# A minibinder on an exposed strand of alpha-L-fucosidase

The binder covered a short beta strand of alpha-L-fucosidase from Bacteroides clarus, along with the loops at its ends and the largely hydrophobic faces of nearby helices. Every structure and every effect on binding described here came from computation, not experiment.

Target sequence: MTAGQIVDNLIDIVSKNGNMMLNVGLRADGSLPETFRDELIKIGNWLKLNGEAIYDTRPFKVYGEGTFSINALVGKKKYADYMYTFTAKDIRFITKENTIYIFILDWPGNGKNIKIQNLNSKEIKNIKSVSFLASREKVRWKQDEDGLYITTPASLIGKYAYAFKVIMK

Starting binder, 73 residues: MSIYPSYPDSELPAAGILREDIATFYDPEDDEVYLVPASRIRRYGRLYIVLTTPEERRPISREEAERLIREAR

Predicted starting complex, target first:
């Protein structure tokens, strides 16, 4: 598994109120394969940018949005559920206090308008601000009865999965 | 490297530190529960990283795992 696959599954599991075990597997002599070390470093770097949206958090009332064909199981149960590829249409929600984190599990493009159906004005009231977590910059947004609409930043910062921070009053 | 989730309704946790010296984890690849040294698990919130050699893990029965988890509570 790659660092990107691991990060996406971590977000999916956390959004569903789960805990994720990552079995690294050392060699018999106790050494860590170099390729595994490299992937762990990449995950650590991602957590330095995005960890506030993972640590000490709770699930939202729904875990996310996405296409069922992309989330379809490859084989039955077991580890096959963790090998499928997420896209920019796969959205996950994670909460902490008065904050909702919206994770997009791939980059949808710079300056793109994305719609978050479950954060519509009937479900979520009194949004104070929306920012891109990795850069901390505020983004353009609007909300109606159909959704929360966010314009993505002009430039990509980070890798694998991307968090927008929604602060309520 | 492989992953396994556990959710609140799971029968066994994906990993659990039971005592200062021992922990368990479930490996869905072989459907086994293992005892491992607690020092081989790093916890980062809901993320547990297990760093063991093959010799450092000992398979146990599900009955024994359930007993150990109950005793640790």
């Amino acid at each position: 598994m790659t660092a990107g696959q691991i990060v996406d599954n971590l977000i999916d599991i956390v959004s569903k109120n789960g805990n994720m075990m990552l079995n690294v597997g050392l060699r018999a002599d106790g050494s860590l394969p170099e390729t595994f070390r490299d992937e762990l470093i990449k995950i650590g770097n991602w957590l330095k940018l995005n960890g506030e949206a993972i640590y000490d958090t709770r699930p939202f009332k729904v875990y996310g949005e996405g296409t069922f064909s992309i989330n379809a199981l490859v084989g039955k149960k077991k580890y096959a559920d963790y090998m499928y590829t997420f896209t920019a249409k796969d959205i996950r929600f994670i909460t902490k206090e008065n904050t909702i984190y919206i994770f997009i599990l791939d980059w949808p493009g710079n300056g793109k308008n994305i719609k978050i159906q479950n954060l519509n004005s009937k479900e979520i009231k009194n949004i104070k601000s929306v920012s891109f977590l990795a850069s901390r910059e505020k983004v353009r947004w609007k909300q109606d009865e159909d959704g929360l609409y966010i314009t993505t930043p002009a430039s990509l910062i980070g890798k694998y999965a991307y968090a927008f921070k929604v602060i309520m009053k | 490297m492989s992953i396994y989730p556990s959710y609140p309704d799971s029968e066994l946790p994906a990993a659990g530190i039971l005592r200062e010296d021992i922990a368990t984890f479930y490996d869905p690849e072989d459907d086994e529960v293992y005892l491992v040294p607690a020092s081989r698990i790093r916890r980062y919130g809901r993320l547990y990283i297990v760093l063991t050699t093959p010799e450092e893990r000992r398979p146990i029965s599900r009955e024994e795992a359930e007993r150990l988890i109950r005793e640790a509570r």

The binder's first and sixth strands made backbone hydrogen bonds along the target strand, which ran from Asn19 to Asn23. Each trial altered the parent, meaning the best design up to that point, and was compared with it. Residues below belong to the binder unless assigned to the target.

## The sixth strand and its surroundings

Trial 1 put leucine in place of Arg46 and arginine in place of Tyr48. My prediction was that the pair weakened binding. Arg46 had hydrogen-bonded to target Asn17 and to the backbone of target Asn17, Gly18 and Thr57, which a leucine side chain cannot do. Arg48 kept the strand pairing but lost the packing against target Asn19. Either loss could have mattered, and the parent stayed.

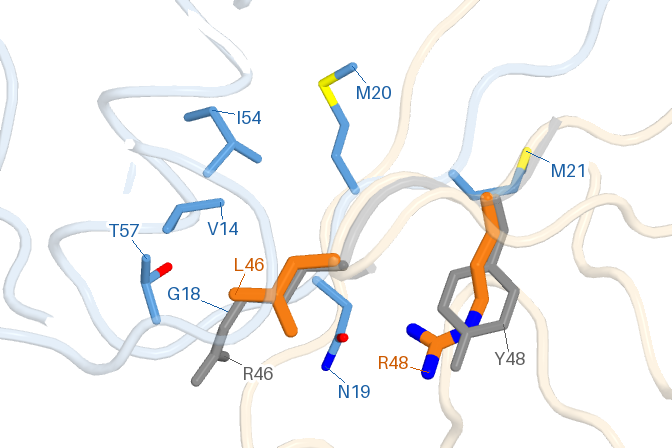
Leucine in place of Arg46 and arginine in place of Tyr48 near target Val14, Asn19 and Thr57, with old side chains gray, new ones orange and target residues blue. Throughout, dashed lines are the polar contacts of just the one model drawn; the text goes by what most predictions agree on, which may be fewer bonds.

In trial 2, phenylalanine in place of Tyr48 was expected to make binding little different. The ring still lay against target Asn19 and also reached target Met21, while the backbone bonds held. The tyrosine hydroxyl seemed dispensable, but the substitution was not kept.

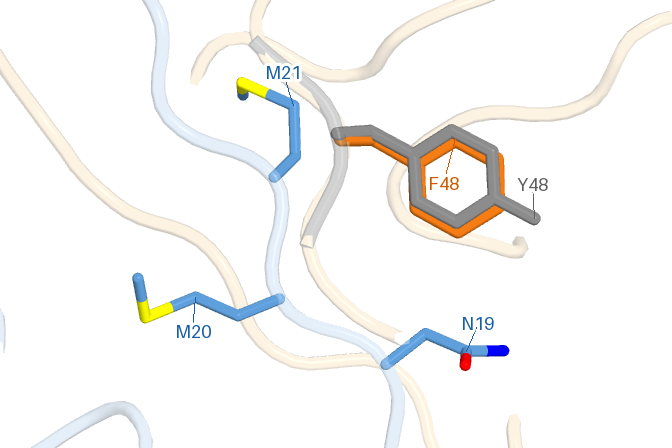
Phenylalanine in place of Tyr48, beside target Asn19, Met20 and Met21.

As I read the prediction for trial 3, phenylalanine in place of Leu51 was a non-event for binding. This loop residue retained target Val24 and Leu26 and added target Leu40, while Thr53 lost target Ala28. The gain and loss may have cancelled, and leucine remained.

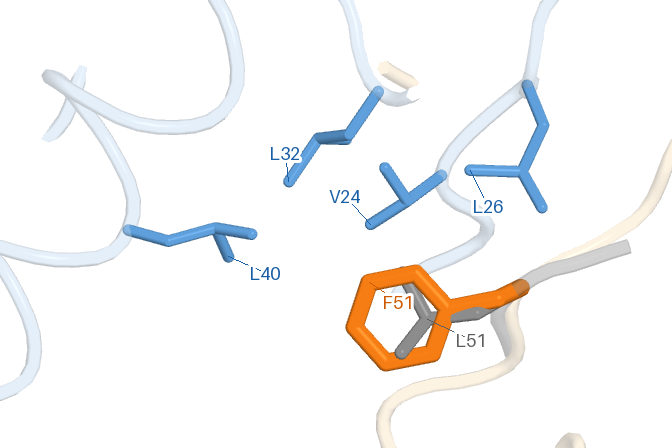
Phenylalanine in place of Leu51, among target Val24, Leu26 and Leu40.

Trial 4 put tyrosine in place of both Phe25 and Glu29, which I predicted left binding about unchanged. Position 25, on the third strand, still met target Met21, and loop position 29 still met target Tyr79. Neither tyrosine found a new partner, and Arg57 lost its hydrogen bond to target Asn23. Neither was carried forward.

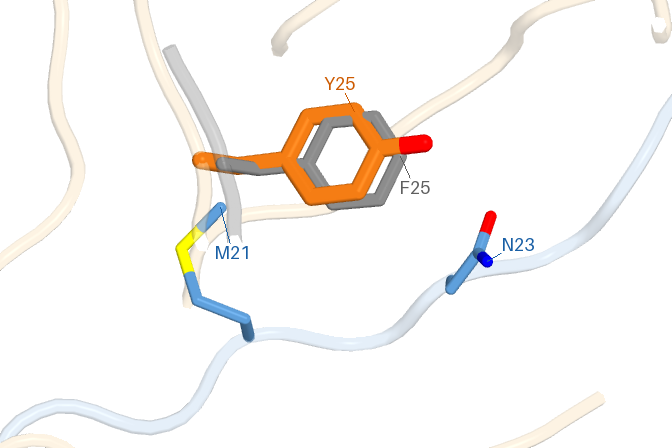
Tyrosine in place of Phe25, near target Met21 and Asn23.

## The two edges of the target strand

Trial 5, with aspartate in place of Pro5 and valine in place of Leu47, was expected to make no real difference to binding. On the first strand, Asp5 kept proline's contacts with target Ile13 and Tyr82, adding hydrogen bonds to that tyrosine and a salt bridge to target Lys77. Val47 settled against target Leu10 and Met20, which leucine had only grazed. The cost of partly burying a charge may have offset these gains. The parent stood.

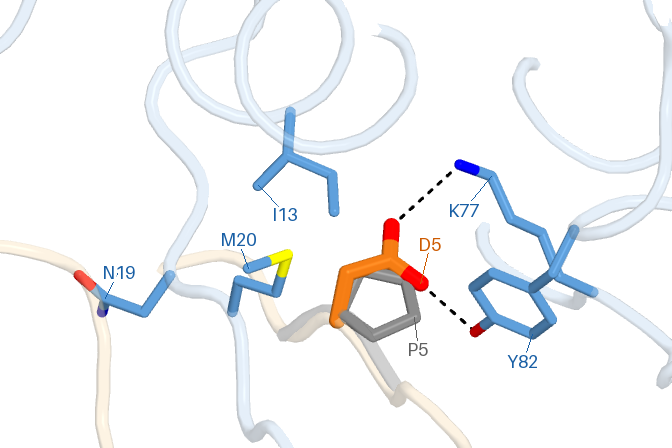
Aspartate in place of Pro5, with target Ile13, Lys77 and Tyr82.

In trial 6, I saw valine in place of Ser2 and leucine in place of Pro5 as a predicted loss for binding. Position 2 gave up its backbone hydrogen bond to target Asn23. Leu5 left target Ile13 and Tyr82 and merely brushed target Asn19. The first strand appeared to have loosened, though neither substitution could be blamed alone, and both were dropped.

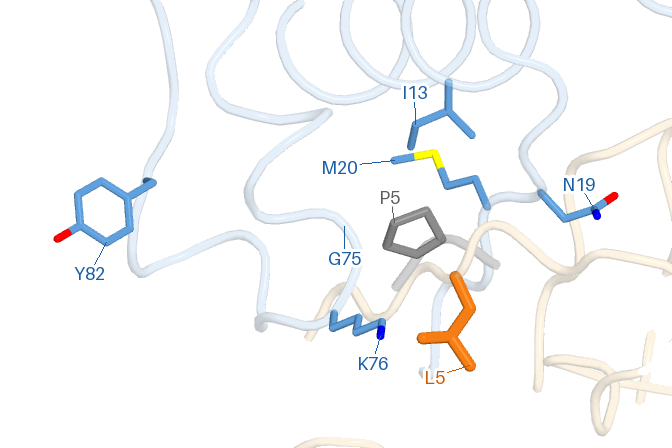
Leucine in place of Pro5, with target Ile13, Asn19 and Tyr82.

Trial 7 put alanine in place of Pro5 and phenylalanine in place of Tyr48. My prediction was that the pair strengthened binding. Ala5 stayed against target Ile13 and gained a hydrogen bond from its backbone to target Tyr82, plausibly because alanine has the amide hydrogen that proline lacks. Phe48 kept tyrosine's contacts. Since Phe48 alone had been neutral, the gain probably depended on Ala5, by itself or in combination. This design became the parent.

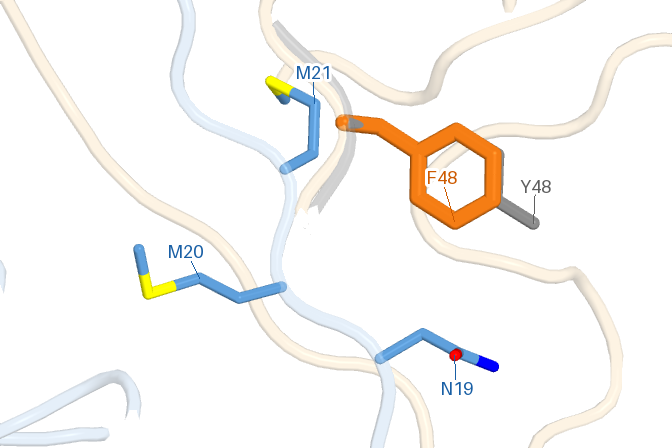
Phenylalanine in place of Tyr48, alongside target Asn19, Met20 and Met21.

In trial 8, threonine in place of Ala14 and asparagine in place of Phe48 were expected to make binding weaker. Asn48 hydrogen-bonded to the backbone of target Met20 and touched target Met21, but lost the ring's packing against target Asn19. In its loop, Thr14 lost alanine's faint contact with target Asn19 and Met21. Val50 also came away from target Met21. The extra polar bond apparently did not repay these losses, and the parent stayed.

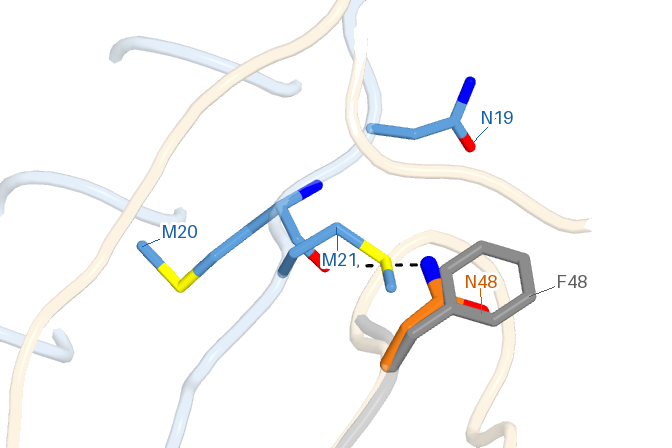
Asparagine in place of Phe48, beside target Asn19, Met20 and Met21.

## The first strand and the surface around target Met21

As I read trial 9, methionine in place of Tyr4 was a computed loss for binding. The backbone hydrogen bond to target Met21 survived. Elsewhere, Ala5 gained packing with target Tyr82 and Tyr44 lost target Tyr55. These contacts did not clearly explain the result, although the ring may have helped support the binder's own strand. Tyr4 was retained.

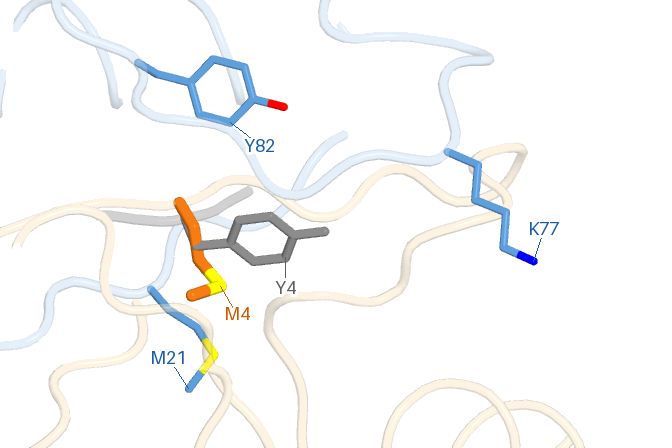
Methionine in place of Tyr4, near target Met21, Lys77 and Tyr82.

Trial 10 put arginine in place of both Tyr4 and Tyr7, which I predicted weakened binding greatly. Arg4 kept its backbone bond to target Met21 and also leaned against that residue. Tyr7 had rested on target Lys16 and Gly18, whereas Arg7 met target Val74 instead. Two new positive charges near target lysines may have compounded the loss of the rings. Both were discarded.

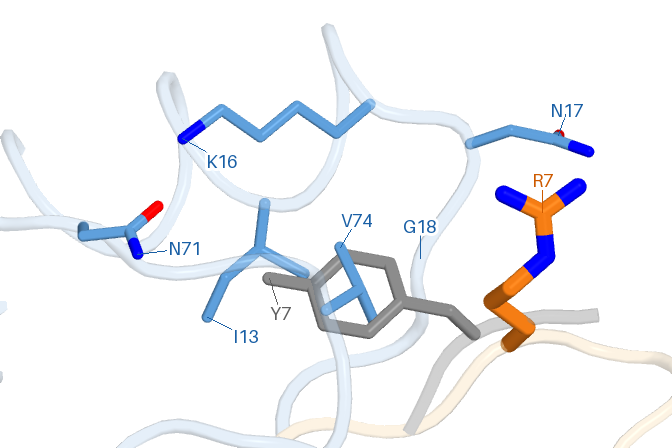
Arginine in place of Tyr7, with target Lys16, Gly18 and Val74.

In trial 11, methionine in place of Phe25 was expected to leave binding much the same. Both side chains packed against target Met21, and Arg57 regained a hydrogen bond to target Asn23. A flexible hydrophobic group seemed to serve as well as a ring here, and the parent was unchanged.

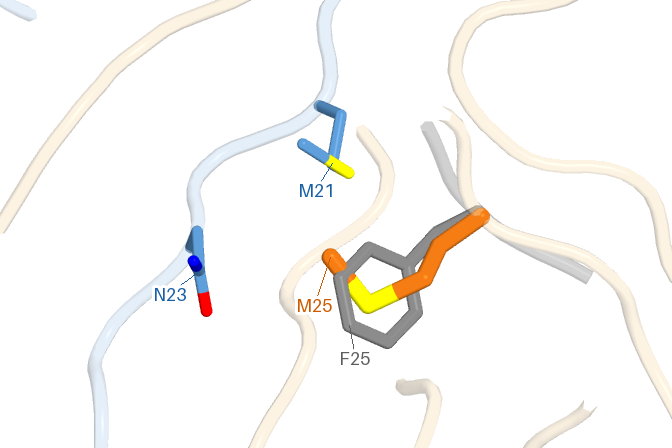
Methionine in place of Phe25, near target Met21 and Asn23.

Trial 12 had only arginine in place of Tyr4, and I saw it as a predicted loss for binding. The backbone bond to target Met21 again held, so the contacts offered little explanation. The loss was smaller than in trial 10, suggesting that Arg7 had done additional harm there. Tyrosine stayed.

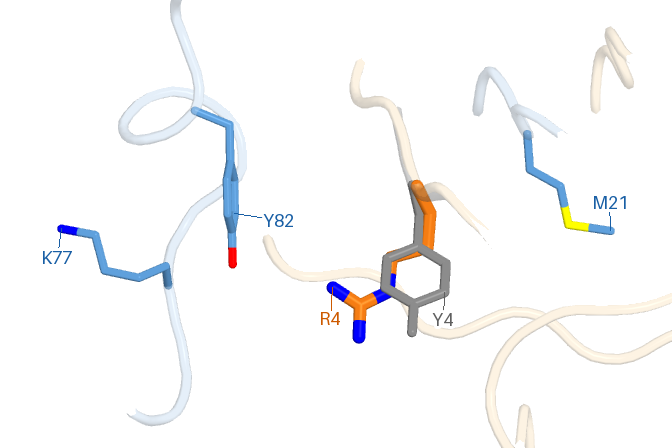
Arginine in place of Tyr4, near target Met21, Lys77 and Tyr82.

Trial 13 put glutamate in place of Ala14 and aspartate in place of Ala15. My prediction was that they weakened binding. Glu14 touched target Lys76 without forming a salt bridge. Asp15, on the second strand, lost alanine's packing against target Met21 and only skimmed target Val74 and Gly75. Adjacent carboxylates probably suited this nonpolar spot poorly, and neither was kept.

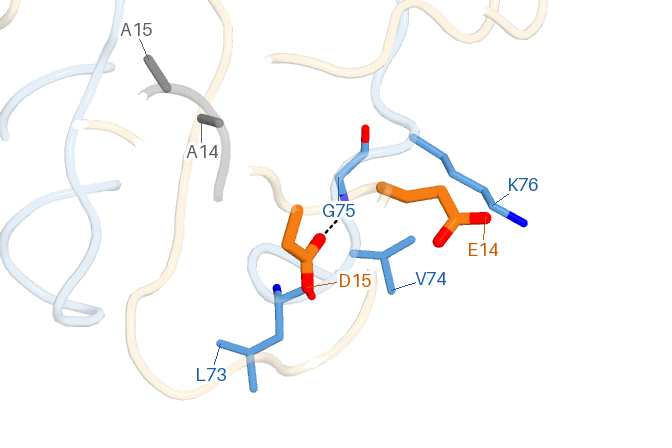
Glutamate in place of Ala14 and aspartate in place of Ala15 near target Val74, Gly75 and Lys76, with the old binder laid onto the new pose.

In trial 14, isoleucine in place of Tyr7 and lysine in place of Thr52 were expected to make binding much weaker. Ile7 lost target Lys16 and Gly18 and scarcely reached target Gly75 and Lys77, while Ala5 lost its hydrogen bond to target Tyr82. Lys52 kept its backbone bond to target Leu26 and added one to target Val24. The contacts pointed toward position 7, though it was never changed alone. The parent stood.

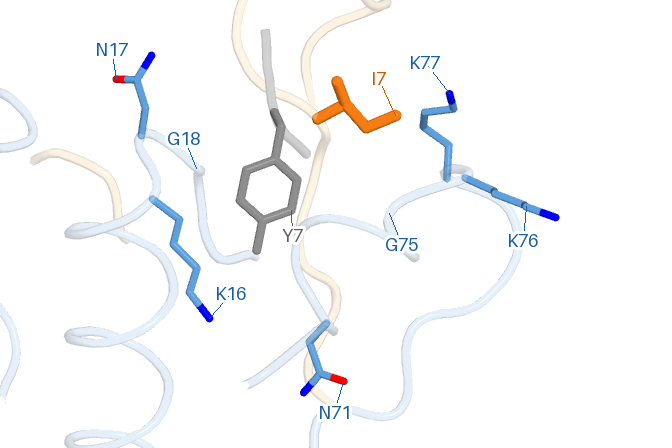
Isoleucine in place of Tyr7, with target Lys16, Gly18, Gly75 and Lys77.

As I read trial 15, asparagine in place of Ala5 and histidine in place of Phe25 amounted to a modelled loss for binding. Asn5 added packing and a side-chain hydrogen bond with target Tyr82, but His25 traded target Met21 for target Asn23. Losing hydrophobic cover on the methionine was a plausible cause, since tyrosine and methionine at position 25 had both preserved it. The pair was dropped.

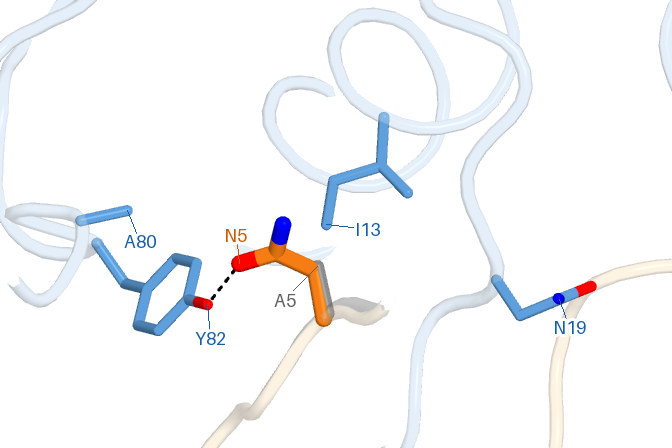
Asparagine in place of Ala5, with target Ile13, Asn19 and Tyr82.

## The loop after the first strand

Trial 16 put arginine in place of Glu11, which I predicted strengthened binding. Neither residue made a lasting contact with the target, but Ser2 gained target Tyr79 and Tyr7 gained target Val74. The effect seemed indirect, perhaps a shift in the loop or in the binder's charge balance. This design became the parent.

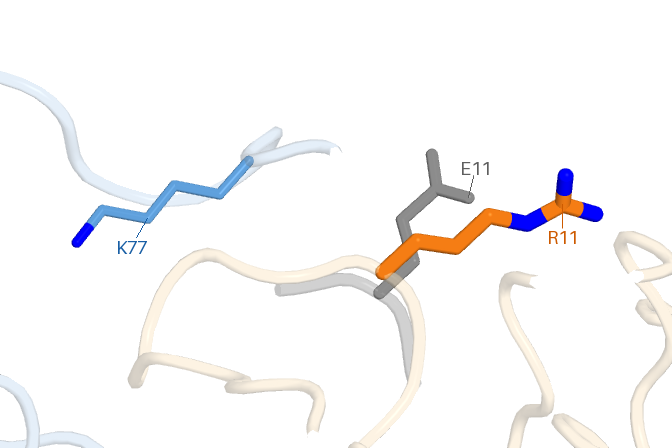
Arginine in place of Glu11, with target Lys77.

In trial 17, valine in place of Ala14 was expected to make binding far weaker. Alanine's light touch on target Asn19 and Met21 disappeared. Ser2, Ile49 and Val50 lost packing with target Tyr79, Leu22 and Met21, respectively, although three aromatic residues gained contacts. The larger side chain may have shifted how the binder sat, consistent with the trials containing threonine or glutamate here. Alanine remained.

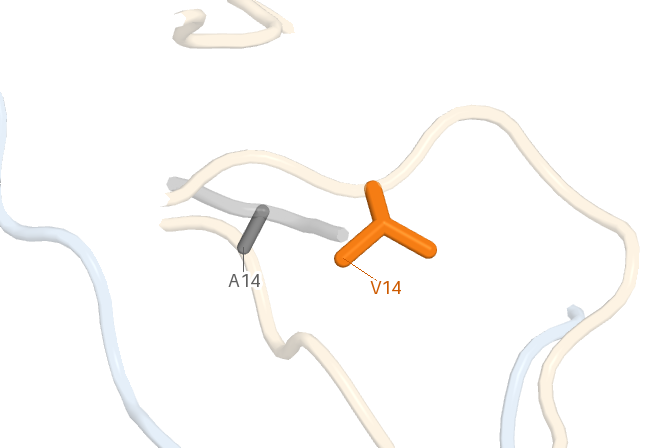
Valine in place of Ala14, with the old binder laid onto the new pose.

## The whole interface

The best design came from trial 16 and carried alanine in place of Pro5, arginine in place of Glu11 and phenylalanine in place of Tyr48. It was predicted to bind far better than the starting design, and its interface was modelled with confidence.

Final binder: MSIYASYPDSRLPAAGILREDIATFYDPEDDEVYLVPASRIRRYGRLFIVLTTPEERRPISREEAERLIREAR

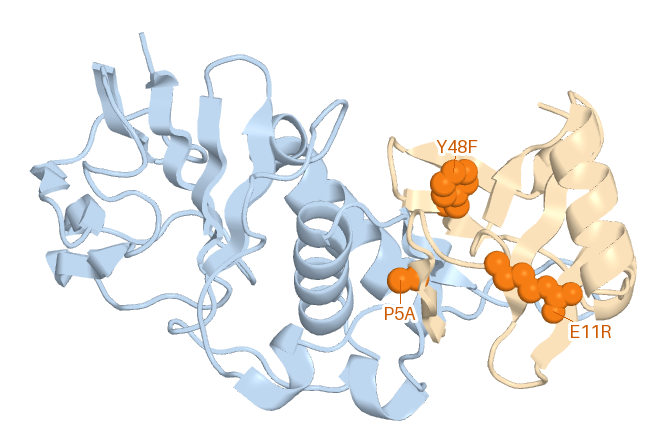
The final complex, with the target pale blue, the binder pale orange and the side chains that differ from the start as orange spheres.

The predictions favored a binder that paired with both edges of the target strand, through the backbones of Ser2, Tyr4 and Ser6 on one side and Arg46, Phe48 and Val50 on the other. Hydrophobic Met1, Ile3, Ile49 and Leu51 covered the adjoining nonpolar surface, and the Arg46 side chain hydrogen-bonded to the target's Asn17 loop.

Among the side chains tried, they favored tyrosine at position 4, alanine at 14 and arginine at 11, the last for no clear reason. They also favored an aromatic ring at 48, tyrosine at 7, alanine at 5 and 15, and a hydrophobic group at 25 against target Met21, though that evidence came largely from paired substitutions. They disfavored larger residues at 14, acids at 14 and 15 together, and combinations that broke strand pairing or removed the rings at 7 and 48. Extra hydrogen bonds or a new salt bridge were no guarantee of tighter predicted binding.